Editing a minibinder against a Lactobacillaceae ABC transporter protein

The starting design is a 63-residue minibinder with three strands and a helix, set against an ABC transporter domain-containing protein from Lactobacillaceae. Its helix lies along a target surface rich in phenylalanine, its strands add further packing, and its loops form salt bridges. Nothing here has been measured: every structure and every effect on binding is a model's prediction.

The target sequence, which may be one domain of the protein: MPAAQVTILSHRRFSADFSTMSTGKYATLLPIDDTTRKGSIPVKQLQIDQLDKSFDKQIIFQDANYTFDQGKVYGLLGRNGSGKSTLFNMIARNIPTDGGQILIDADDGRGPQADYEDITVSMVYTQPHLPVFMTGAEFVKFFIEINSRRLTAVHTSQNAQDFLDMAGLSEADSNKLLRDFSEGMRNKLQMVVSLMLKPPVLLLDEPLTTVDVVAAHEMQQMIVDMKADSVVVFSTHIMQLAQDICDAVVLLHNHQLEELTGLDIHSQAFEDAVIARLTDEVTADDQQ

The starting binder: MTKVVELVELDDDDDDDDDGGRKWELRVWDEDDGPDSPDSARVRVYNPEEAMIILKYFGPYFF

Here is the predicted structure of the unmutated complex.
Amino acid sequence: MPAAQVTILSHRRFSADFSTMSTGKYATLLPIDDTTRKGSIPVKQLQIDQLDKSFDKQIIFQDANYTFDQGKVYGLLGRNGSGKSTLFNMIARNIPTDGGQILIDADDGRGPQADYEDITVSMVYTQPHLPVFMTGAEFVKFFIEINSRRLTAVHTSQNAQDFLDMAGLSEADSNKLLRDFSEGMRNKLQMVVSLMLKPPVLLLDEPLTTVDVVAAHEMQQMIVDMKADSVVVFSTHIMQLAQDICDAVVLLHNHQLEELTGLDIHSQAFEDAVIARLTDEVTADDQQ
Amino acid sequence: MTKVVELVELDDDDDDDDDGGRKWELRVWDEDDGPDSPDSARVRVYNPEEAMIILKYFGPYFF
């Protein structure tokens, strides 16, 4: 029987095309400049510049501005539906902006660039959509194989056992299907593979909500350790988590991004100020 | 550098009897290296739909 072939388009098209693809579809291979040889370049800043985003008539961002620096863990706090995941998806290029720009200033002398497809942006999701029909061992092996050049460039192990050990998986667990992992095991595996790439931009969408106390502590330390070489931003609705691990807190309210300054993050006064800002949110749209 | 993705239906005569019919192989490699490179990635799947799910998850890492 003749072999069936699947050809992948560019990184950007690949992500969009697969949201609607059915079994047996094929894509035409297009030439793509492979800049993974630059993927280990440190990122100084992630800049949100005059960002606009709406869904239908619901405004999410309107002329939003903020700069995330390498070397800090940022907590992004906001009410549900305020746009935390939307921001991350725009940074990761999973969805387009409607206006303004998202820029990365890499430590390469070029200054802020809107074209950052050569920069690794890793997202860690609360509910990862792992291919659950693979075993843990199969998943890690394939992950290492497809990322071998990047793992070499960032001087990270390419030994599957090192990934499995960091994820806390026994040999017996590693041979189970991901479908049979607990939610905590799948979340930890997702985090480990994402961190081993040493991404210059790391985005965590509501992390640590489904893991036990010991796993949560270990994962928090992994997140904190990444700030030395990365821009690290996590979204949360849990004030205590933000107070435990963040160096800065950014509020998403009134379609803007605002760092709350002038207060000790670990204080009750800070917590009160955050709640006050999010509770007092008023939209001009409601008054027209 | 361009990633090449190939999905191949393997012959039933191959040594697949212990897997219970994972007769498809998803292959990914850098175009410059060729399909037999030691850096190529391969995984066995039951059907093309599983291959597409894998590609959807790993796709952000290809480029």
């Amino acid at each position: 029987m003749p072999a069936a072939q699947v050809t992948i388009l560019s990184h950007r098209r690949f992500s969009a095309d697969f949201s609607t693809m059915s079994t047996g579809k094929y894509a035409t291979l297009l030439p793509i400049d492979d800049t993974t040889r630059k993927g280990s370049i440190p990122v100084k800043q992630l800049q949100i510049d005059q960002l606009d985003k709406s869904f239908d008539k619901q405004i999410i961002f309107q002329d939003a501005n903020y700069t995330f620096d390498q070397g800090k863990v940022y907590g992004l706090l906001g009410r549900n539906g305020s746009g935390k995941s939307t921001l991350f998806n725009m940074i990761a290029r999973n969805i387009p902006t409607d206006g303004g720009q998202i820029l990365i200033d890499a430590d390469d002398g070029r200054g802020p660039q809107a074209d950052y497809e050569d920069i690794t942006v890793s997202m860690v999701y609360t509910q990862p959509h792992l291919p659950v029909f693979m075993t843990g061992a199969e998943f890690v092996k394939f992950f290492i194989e497809i990322n071998s050049r990047r793992l070499t460039a960032v001087h990270t192990s390419q030994n599957a056992q090192d990934f499995l050990d960091m994820a806390g998986l026994s040999e017996a667990d590693s041979n189970k299907l991901l479908r049979d992992f607990s939610e905590g095991m799948r979340n930890k595996l997702q985090m480990v593979v994402s961190l081993m790439l040493k991404p210059p931009v790391l985005l965590l969408d509501e992390p640590l909500t489904t893991v036990d106390v010991v796993a949560a502590h270990e994962m928090q330390q992994m997140i904190v350790d990444m700030k030395a070489d990365s821009v690290v931003v996590f979204s949360t609705h849990i004030m205590q988590l933000a107070q435990d691990i963040c160096d800065a807190v950014v509020l998403l309210h009134n379609h803007q991004l605002e760092e709350l300054t002038g207060l000790d993050i670990h204080s009750q006064a800070f917590e009160d100020a955050v709640i006050a800002r999010l509770t007092d949110e008023v939209t001009a749209d409601d008054q027209q | 550098m361009t990633k090449v993705v190939e999905l191949v239906e393997l012959d039933d005569d191959d040594d697949d009897d212990d897997d219970g019919g994972r007769k498809w192989e998803l292959r990914v490699w850098d175009e410059d290296d060729g399909p037999d490179s030691p850096d190529s990635a391969r995984v066995r799947v039951y059907n093309p739909e599983e291959a597409m799910i894998i590609l959807k998850y790993f796709g952000p890492y290809f480029f």

On the binder's helix, Ile53, Ile54, Tyr57, Phe58, Tyr61 and Phe62 cover a patch that includes the target's Pro131, Phe133, Phe139, Phe142, Phe143 and Ile146. The binder's Arg22 pairs with target Glu138, and its Asp30 and Asp33 pair with target Arg149. This design is the current lead until another outperforms it.

What happens when Lys3Arg, in the first strand, is combined with Phe58Ala, in the helix? Predicted affinity falls. Lys3 only grazes target Ile146, whereas Phe58 nestles among target Phe139, Phe142, Phe143 and Ile146. The edited binder cannot be placed reliably. Removing an aromatic ring from such hydrophobic surroundings is a plausible cause, although this design alone cannot separate the two edits.

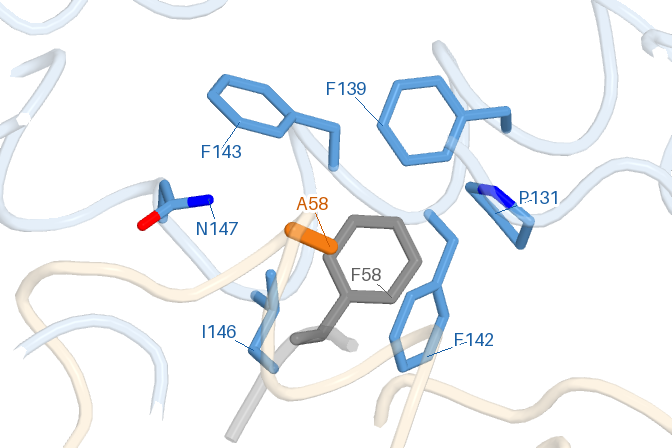
Phe58Ala beside target Phe139, Phe142, Phe143 and Ile146, with the old side chain in gray, the new one in orange and target residues in blue. Dashes in these pictures mark polar contacts in a single prediction; the text follows the consensus of the predictions, so the two can differ.

How does the first strand respond to Glu9Pro? Predicted affinity stays about the same. Glu9 has no lasting partner, while the proline rests against the target's Met1 and Pro2. Elsewhere, binder Leu55 loses contact with target Phe18, so the gain and loss may cancel. The edit is not kept.

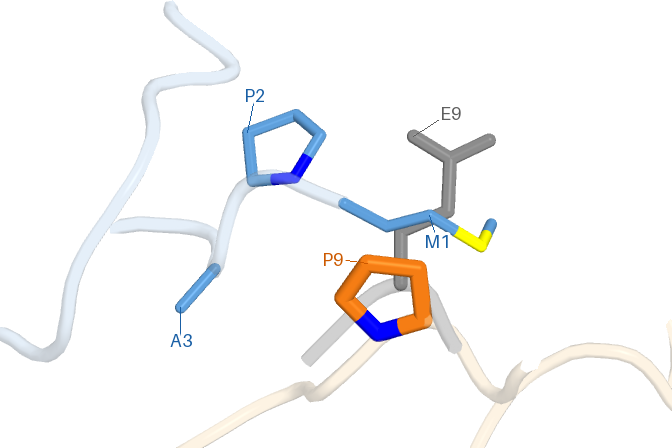
Glu9Pro with the target's Met1, Pro2 and Ala3.

What does Leu55Ile do in the helix? It leaves predicted affinity essentially level. Leucine touches target Phe14 and Phe18, but isoleucine, which branches closer to the backbone, finds no consistent contact. The binder shifts, and its Phe63 leaves target Ile8. These contacts seem dispensable in this setting, and the starting design remains the current lead.

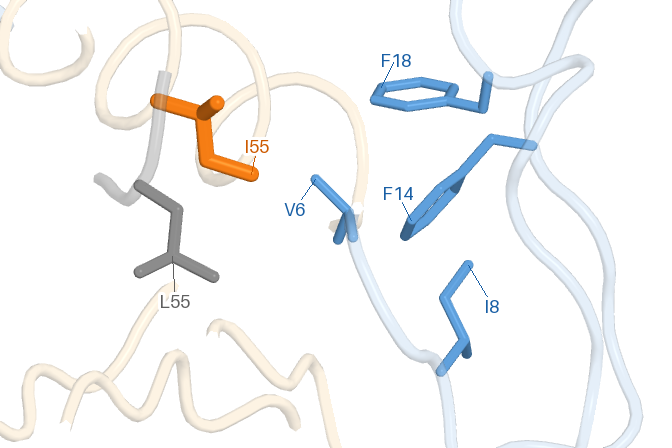
Leu55Ile with target Val6, Ile8, Phe14 and Phe18.

What follows from Ala41Gln in the third strand together with Tyr61Leu in the helix? The modelled interface deteriorates sharply. In the current lead, the small Ala41 fits against target Phe142, Glu145 and Ile146, and Tyr61 lies on target Phe143 and Leu197. With the edits, no dependable binding arrangement emerges. Glutamine may crowd its site, leucine may fail to replace the ring, or both.

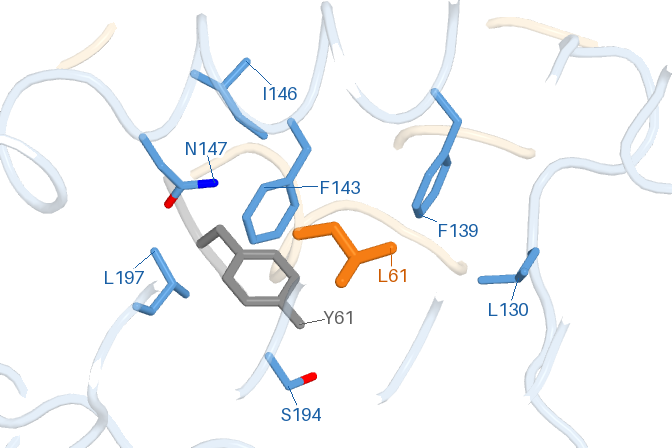
Tyr61Leu, overlaid on the earlier design's pose, with target Phe143, Asn147 and Leu197.

How does the helix fare with Lys56Asp and Tyr61Trp? Predicted affinity hardly moves. Lys56 brushes target Phe14, and the aspartate has no regular partner. Tryptophan keeps the tyrosine's contacts with target Phe143 and Leu197 and also reaches Ser194. As the binder shifts, however, its Leu55 loses target Phe18 and its Phe63 loses target Ile8. The larger ring appears to fit, but neither edit is carried forward from this design.

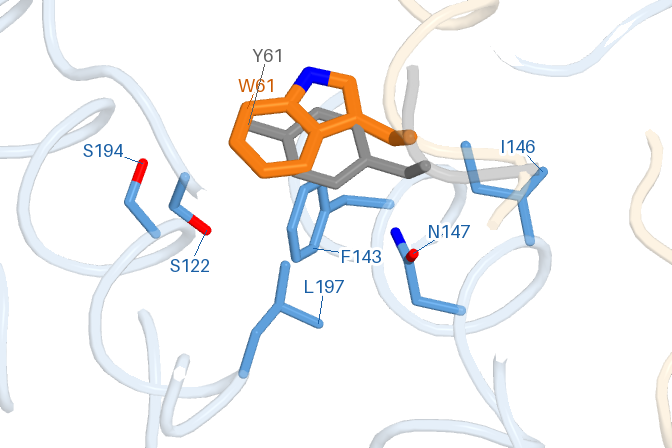
Tyr61Trp among target Phe143, Ser194 and Leu197.

What about Phe62Leu and Phe63Arg, at the end of the chain? Predicted affinity rises, and this design becomes the current lead. Leu62 preserves the contact with target Ile146 and adds Phe18. Phe63 lies against target Ile8, Ser10, His11 and Ile32, whereas Arg63 meets Met21. In the adjusted pose, binder Tyr61 gains target Asn147 and binder Met52 loses target Phe18. The helix end may settle more comfortably without the two rings, though neither edit can be credited alone.

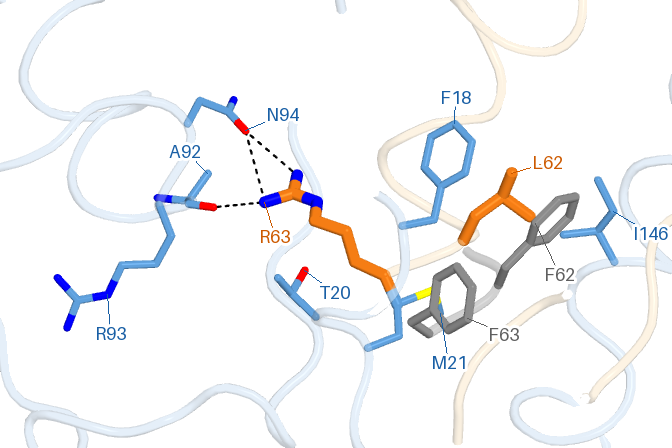
Phe62Leu and Phe63Arg with target Phe18, Met21 and Ile146.

What if Ala41Phe adds a ring to the third strand while Phe58Val takes one from the helix? Predicted affinity falls steeply. Before the edits, Ala41 and Phe58 both touch target Phe142, with Phe58 also against Phe139 and Phe143. Afterward, the binder's position is uncertain. Phenylalanine may be too bulky at position 41, and valine too short at position 58.

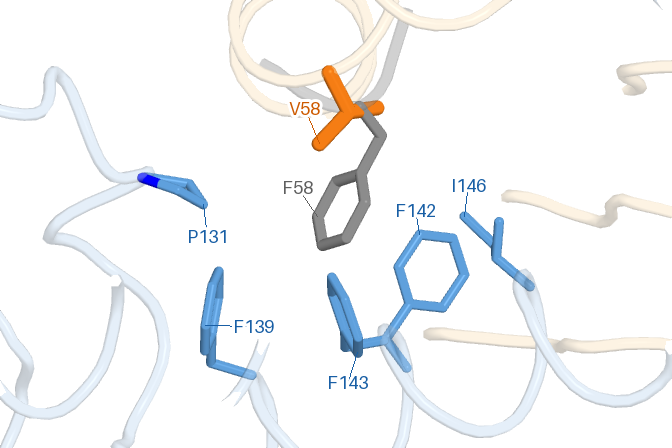
Phe58Val, overlaid on the earlier design's pose, with target Phe139, Phe142 and Phe143.

What does Lys3Arg do by itself? The modelled interface improves, so the edit joins the current lead. Where lysine only skims target Ile146, arginine forms a hydrogen bond to that residue's backbone. The binder shifts, and its Leu62 lets go of target Phe18. Arginine's long side chain and guanidinium group are well suited to reaching a backbone carbonyl, which probably explains the gain. This also points to Phe58Ala as the harmful edit in the earlier pairing.

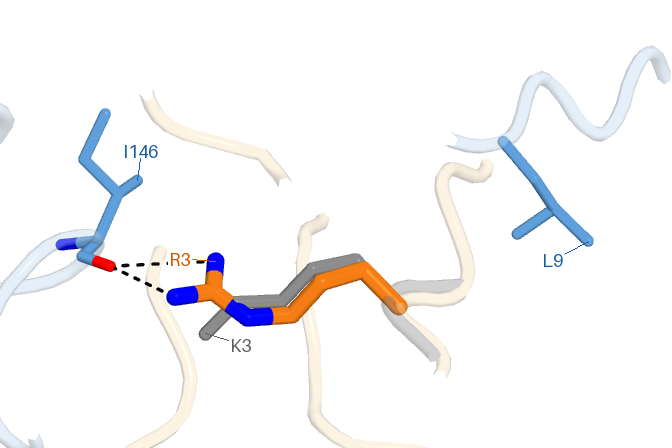
Lys3Arg near target Leu9 and Ile146, with the old binder overlaid on the new pose.

How do Val8Lys in the first strand and Phe58Trp in the helix work together? Predicted affinity decreases. Position 8 merely trades a faint contact with target Gln5 for one with Tyr26. Trp58 keeps target Phe139 and Phe143 but leaves Phe142 and Ile146, reaching His129, Leu130, Gln190 and Val193 instead, with hydrogen bonds to the His129 backbone and to Asn147.

The binder moves as well. Its Leu26 gains target Phe142, but its Ala41 loses target Ile146, and its Arg42 loses a backbone hydrogen bond to target Glu145. Binder Arg3 gives up its bond to target Ile146 and ends up against Ile32 and near the similarly charged Arg149. The new contacts apparently do not repay the disruption.

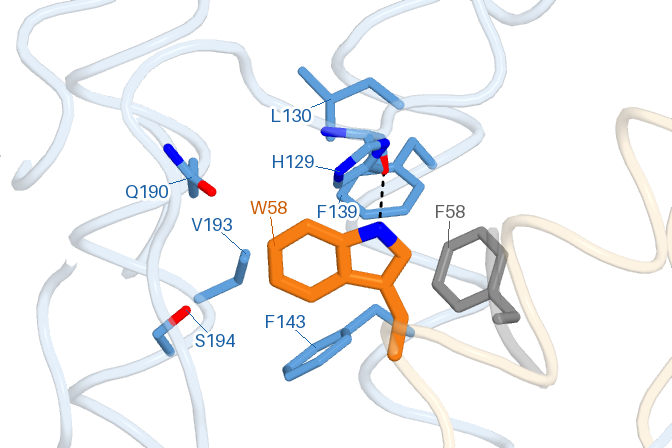
Phe58Trp with target His129, Leu130, Phe139, Phe143 and Gln190.

And Phe58Trp on its own? Here predicted affinity decreases greatly. The phenylalanine's fit among target Phe139, Phe142, Phe143 and Ile146 gives way to a complex that cannot be modelled with confidence. This isolates position 58 and suggests that its site is selective for size and shape as well as aromatic character. The contacts do not explain why the loss is milder alongside Val8Lys.

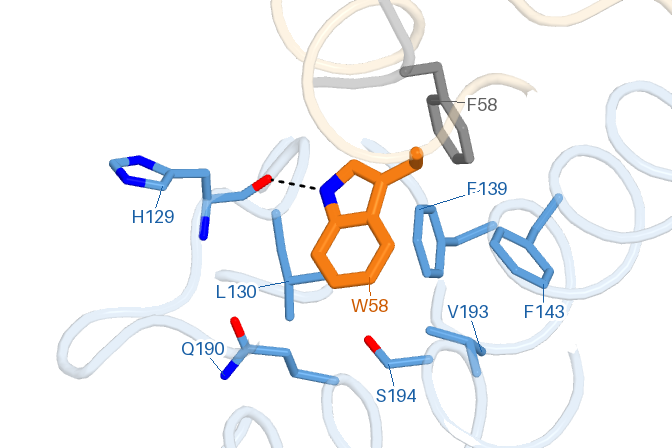
Phe58Trp with target Phe139, Phe143, Val193 and Ser194.

What comes of Trp29Leu in the second strand and Arg63Asn at the tail? The modelled interface deteriorates. Trp29 lightly touches target Tyr26, and leucine holds no stable contact. Arg63, by now only glancing off target Arg12, Arg93 and Glu117, becomes an asparagine with equally faint contacts to Thr35, Thr36 and Glu117. The binder shifts, but such marginal contacts offer no clear explanation.

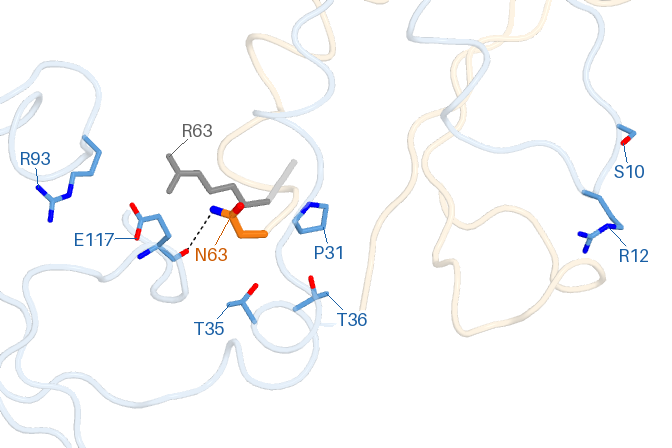
Arg63Asn with target Arg12, Thr35, Thr36, Arg93 and Glu117.

What is the effect of Asp39Phe in a loop paired with Phe58Asp in the helix? There is a large fall in predicted affinity. Asp39 only just reaches target Glu145 and Ser148, while Phe58 sits in the target's phenylalanine cluster. The edited binder has no trustworthy placement. Burying a carboxylate among nonpolar rings is costly, making Phe58Asp the likelier cause, though the loop edit may contribute.

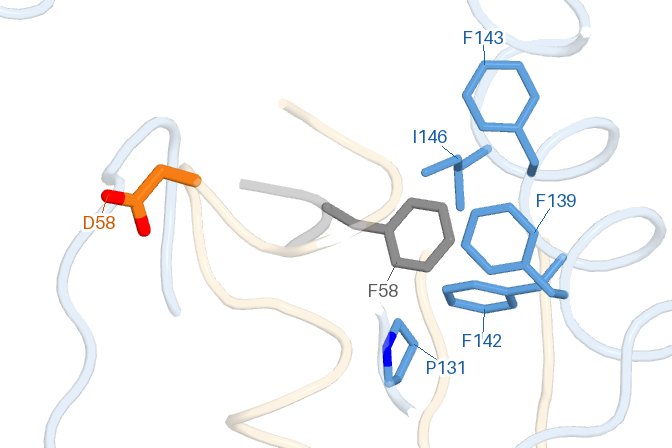
Phe58Asp, overlaid on the earlier design's pose, with target Phe139, Phe142, Phe143 and Ile146.

What happens when Asp11Asn removes a charge from a loop? Predicted affinity holds about steady. Neither side chain engages the target consistently, which probably explains the indifference, although a shift brings binder Leu55 back to target Phe18. The current lead keeps Asp11.

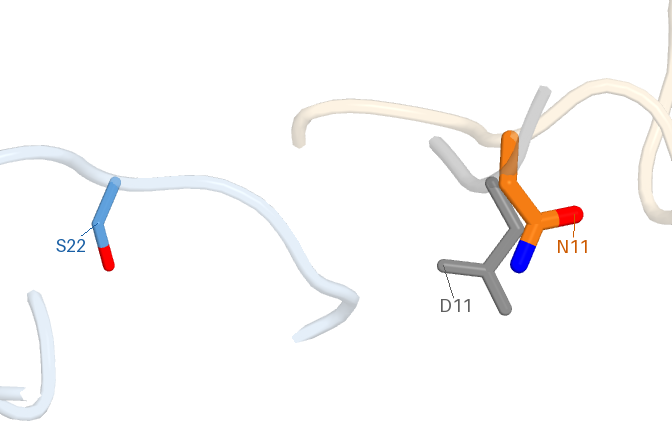
Asp11Asn with target Ser22.

How does the binder take Val43Thr in the third strand with Tyr61Trp in the helix? Predicted affinity increases, and both edits enter the current lead. The pose adjusts, yet the partners stay the same: target Phe142 for position 43, and target Phe143, Asn147 and Leu197 for position 61. Threonine keeps roughly valine's shape while adding a hydroxyl, and tryptophan may cover its patch more fully. Since Tyr61Trp brings no gain in its earlier pairing, the benefit could come from threonine, the combination or the changed surroundings.

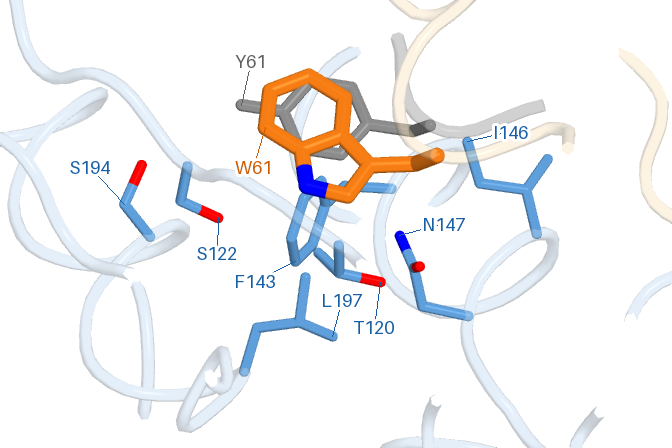
Tyr61Trp with target Phe143, Asn147 and Leu197.

What do Leu7Val in the first strand and Pro48His in the helix bring? They bring a decrease in predicted affinity. Leu7 shares a backbone-to-backbone hydrogen bond with target Tyr26, which disappears with valine. Pro48 rests on target Met21, while histidine scarcely reaches Lys25. Binder Leu26 gains target Phe142, seemingly too little to compensate. Valine has the same backbone groups as leucine, so the lost bond suggests a change in how the strand lies.

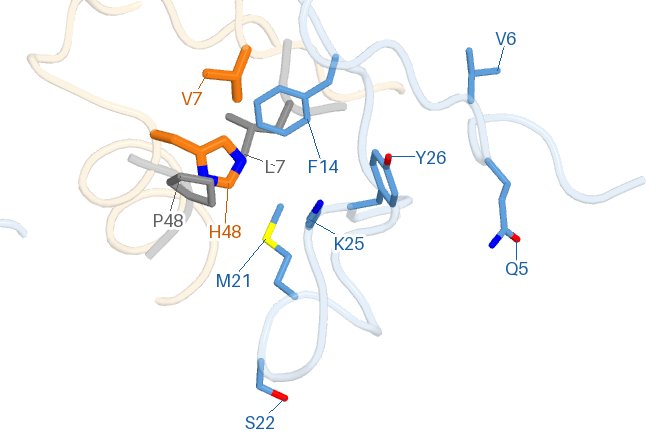
Leu7Val and Pro48His with target Met21, Lys25 and Tyr26.

What results from Thr43Leu and Val45Ile, both in the third strand? Predicted affinity falls, and neither is kept. Leu43 retains target Phe142 and adds Met134, while Ile45 loses valine's light touch on target Phe133. The binder shifts, breaking the backbone hydrogen bond from its Arg42 to target Glu145. The larger side chains may push the strand out of position.

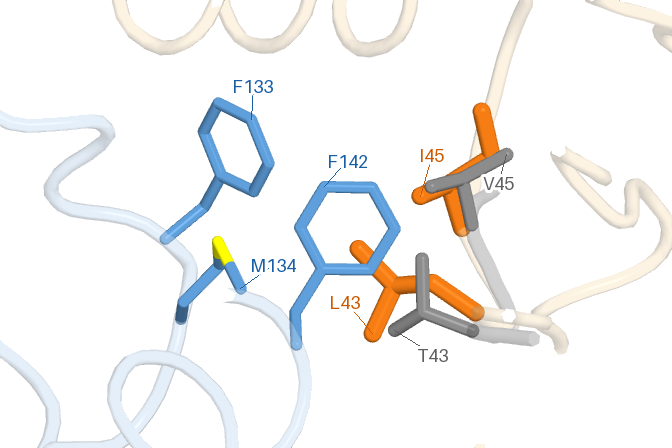
Thr43Leu and Val45Ile with target Phe133, Met134 and Phe142.

The best design overall carries Lys3Arg, Val43Thr, Tyr61Trp, Phe62Leu and Phe63Arg. Its predicted affinity is far above that of the start, and its interface is modelled with confidence.

Its sequence: MTRVVELVELDDDDDDDDDGGRKWELRVWDEDDGPDSPDSARTRVYNPEEAMIILKYFGPWLR

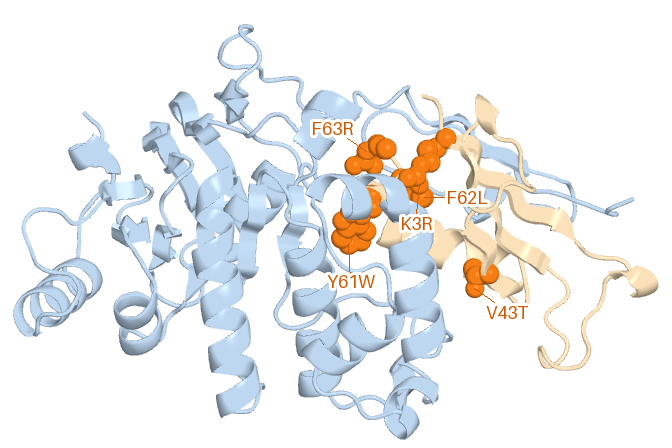
The whole final complex, with the target in pale blue, the binder in pale orange and side chains that differ from the start as orange spheres.

Against this target, the predictions favor a hydrophobic helix face built around binder Phe58, set among target Phe139, Phe142, Phe143 and Ile146. Beside it, the binder's Ile53 and Ile54 cover target Pro131 and Phe133, and its Tyr57 combines ring packing with a hydrogen bond to target Gln190. The favored chain end has an aromatic residue at 61, leucine at 62 and arginine at 63, which in the best design bonds to the backbone of target Arg12. These three preferences all come from paired edits.

The predictions also favor strands that lie close enough for backbone hydrogen bonds. Binder Arg3, Val5 and Leu7 pair with target Leu30, Thr28 and Tyr26, and the arginine also reaches the backbone of target Ile146. Small residues at binder positions 41 and 43, alanine and threonine, flank the bond from Arg42 to target Glu145. Binder Arg22 and Asp30 supply opposite charges for target Glu138 and Arg149.

The predictions argue against replacing Phe58 with something smaller, larger or charged, adding bulk to the third strand, and disturbing the first strand's pairing. Extra contacts are not expected to help when they displace the packing and hydrogen bonds already in place.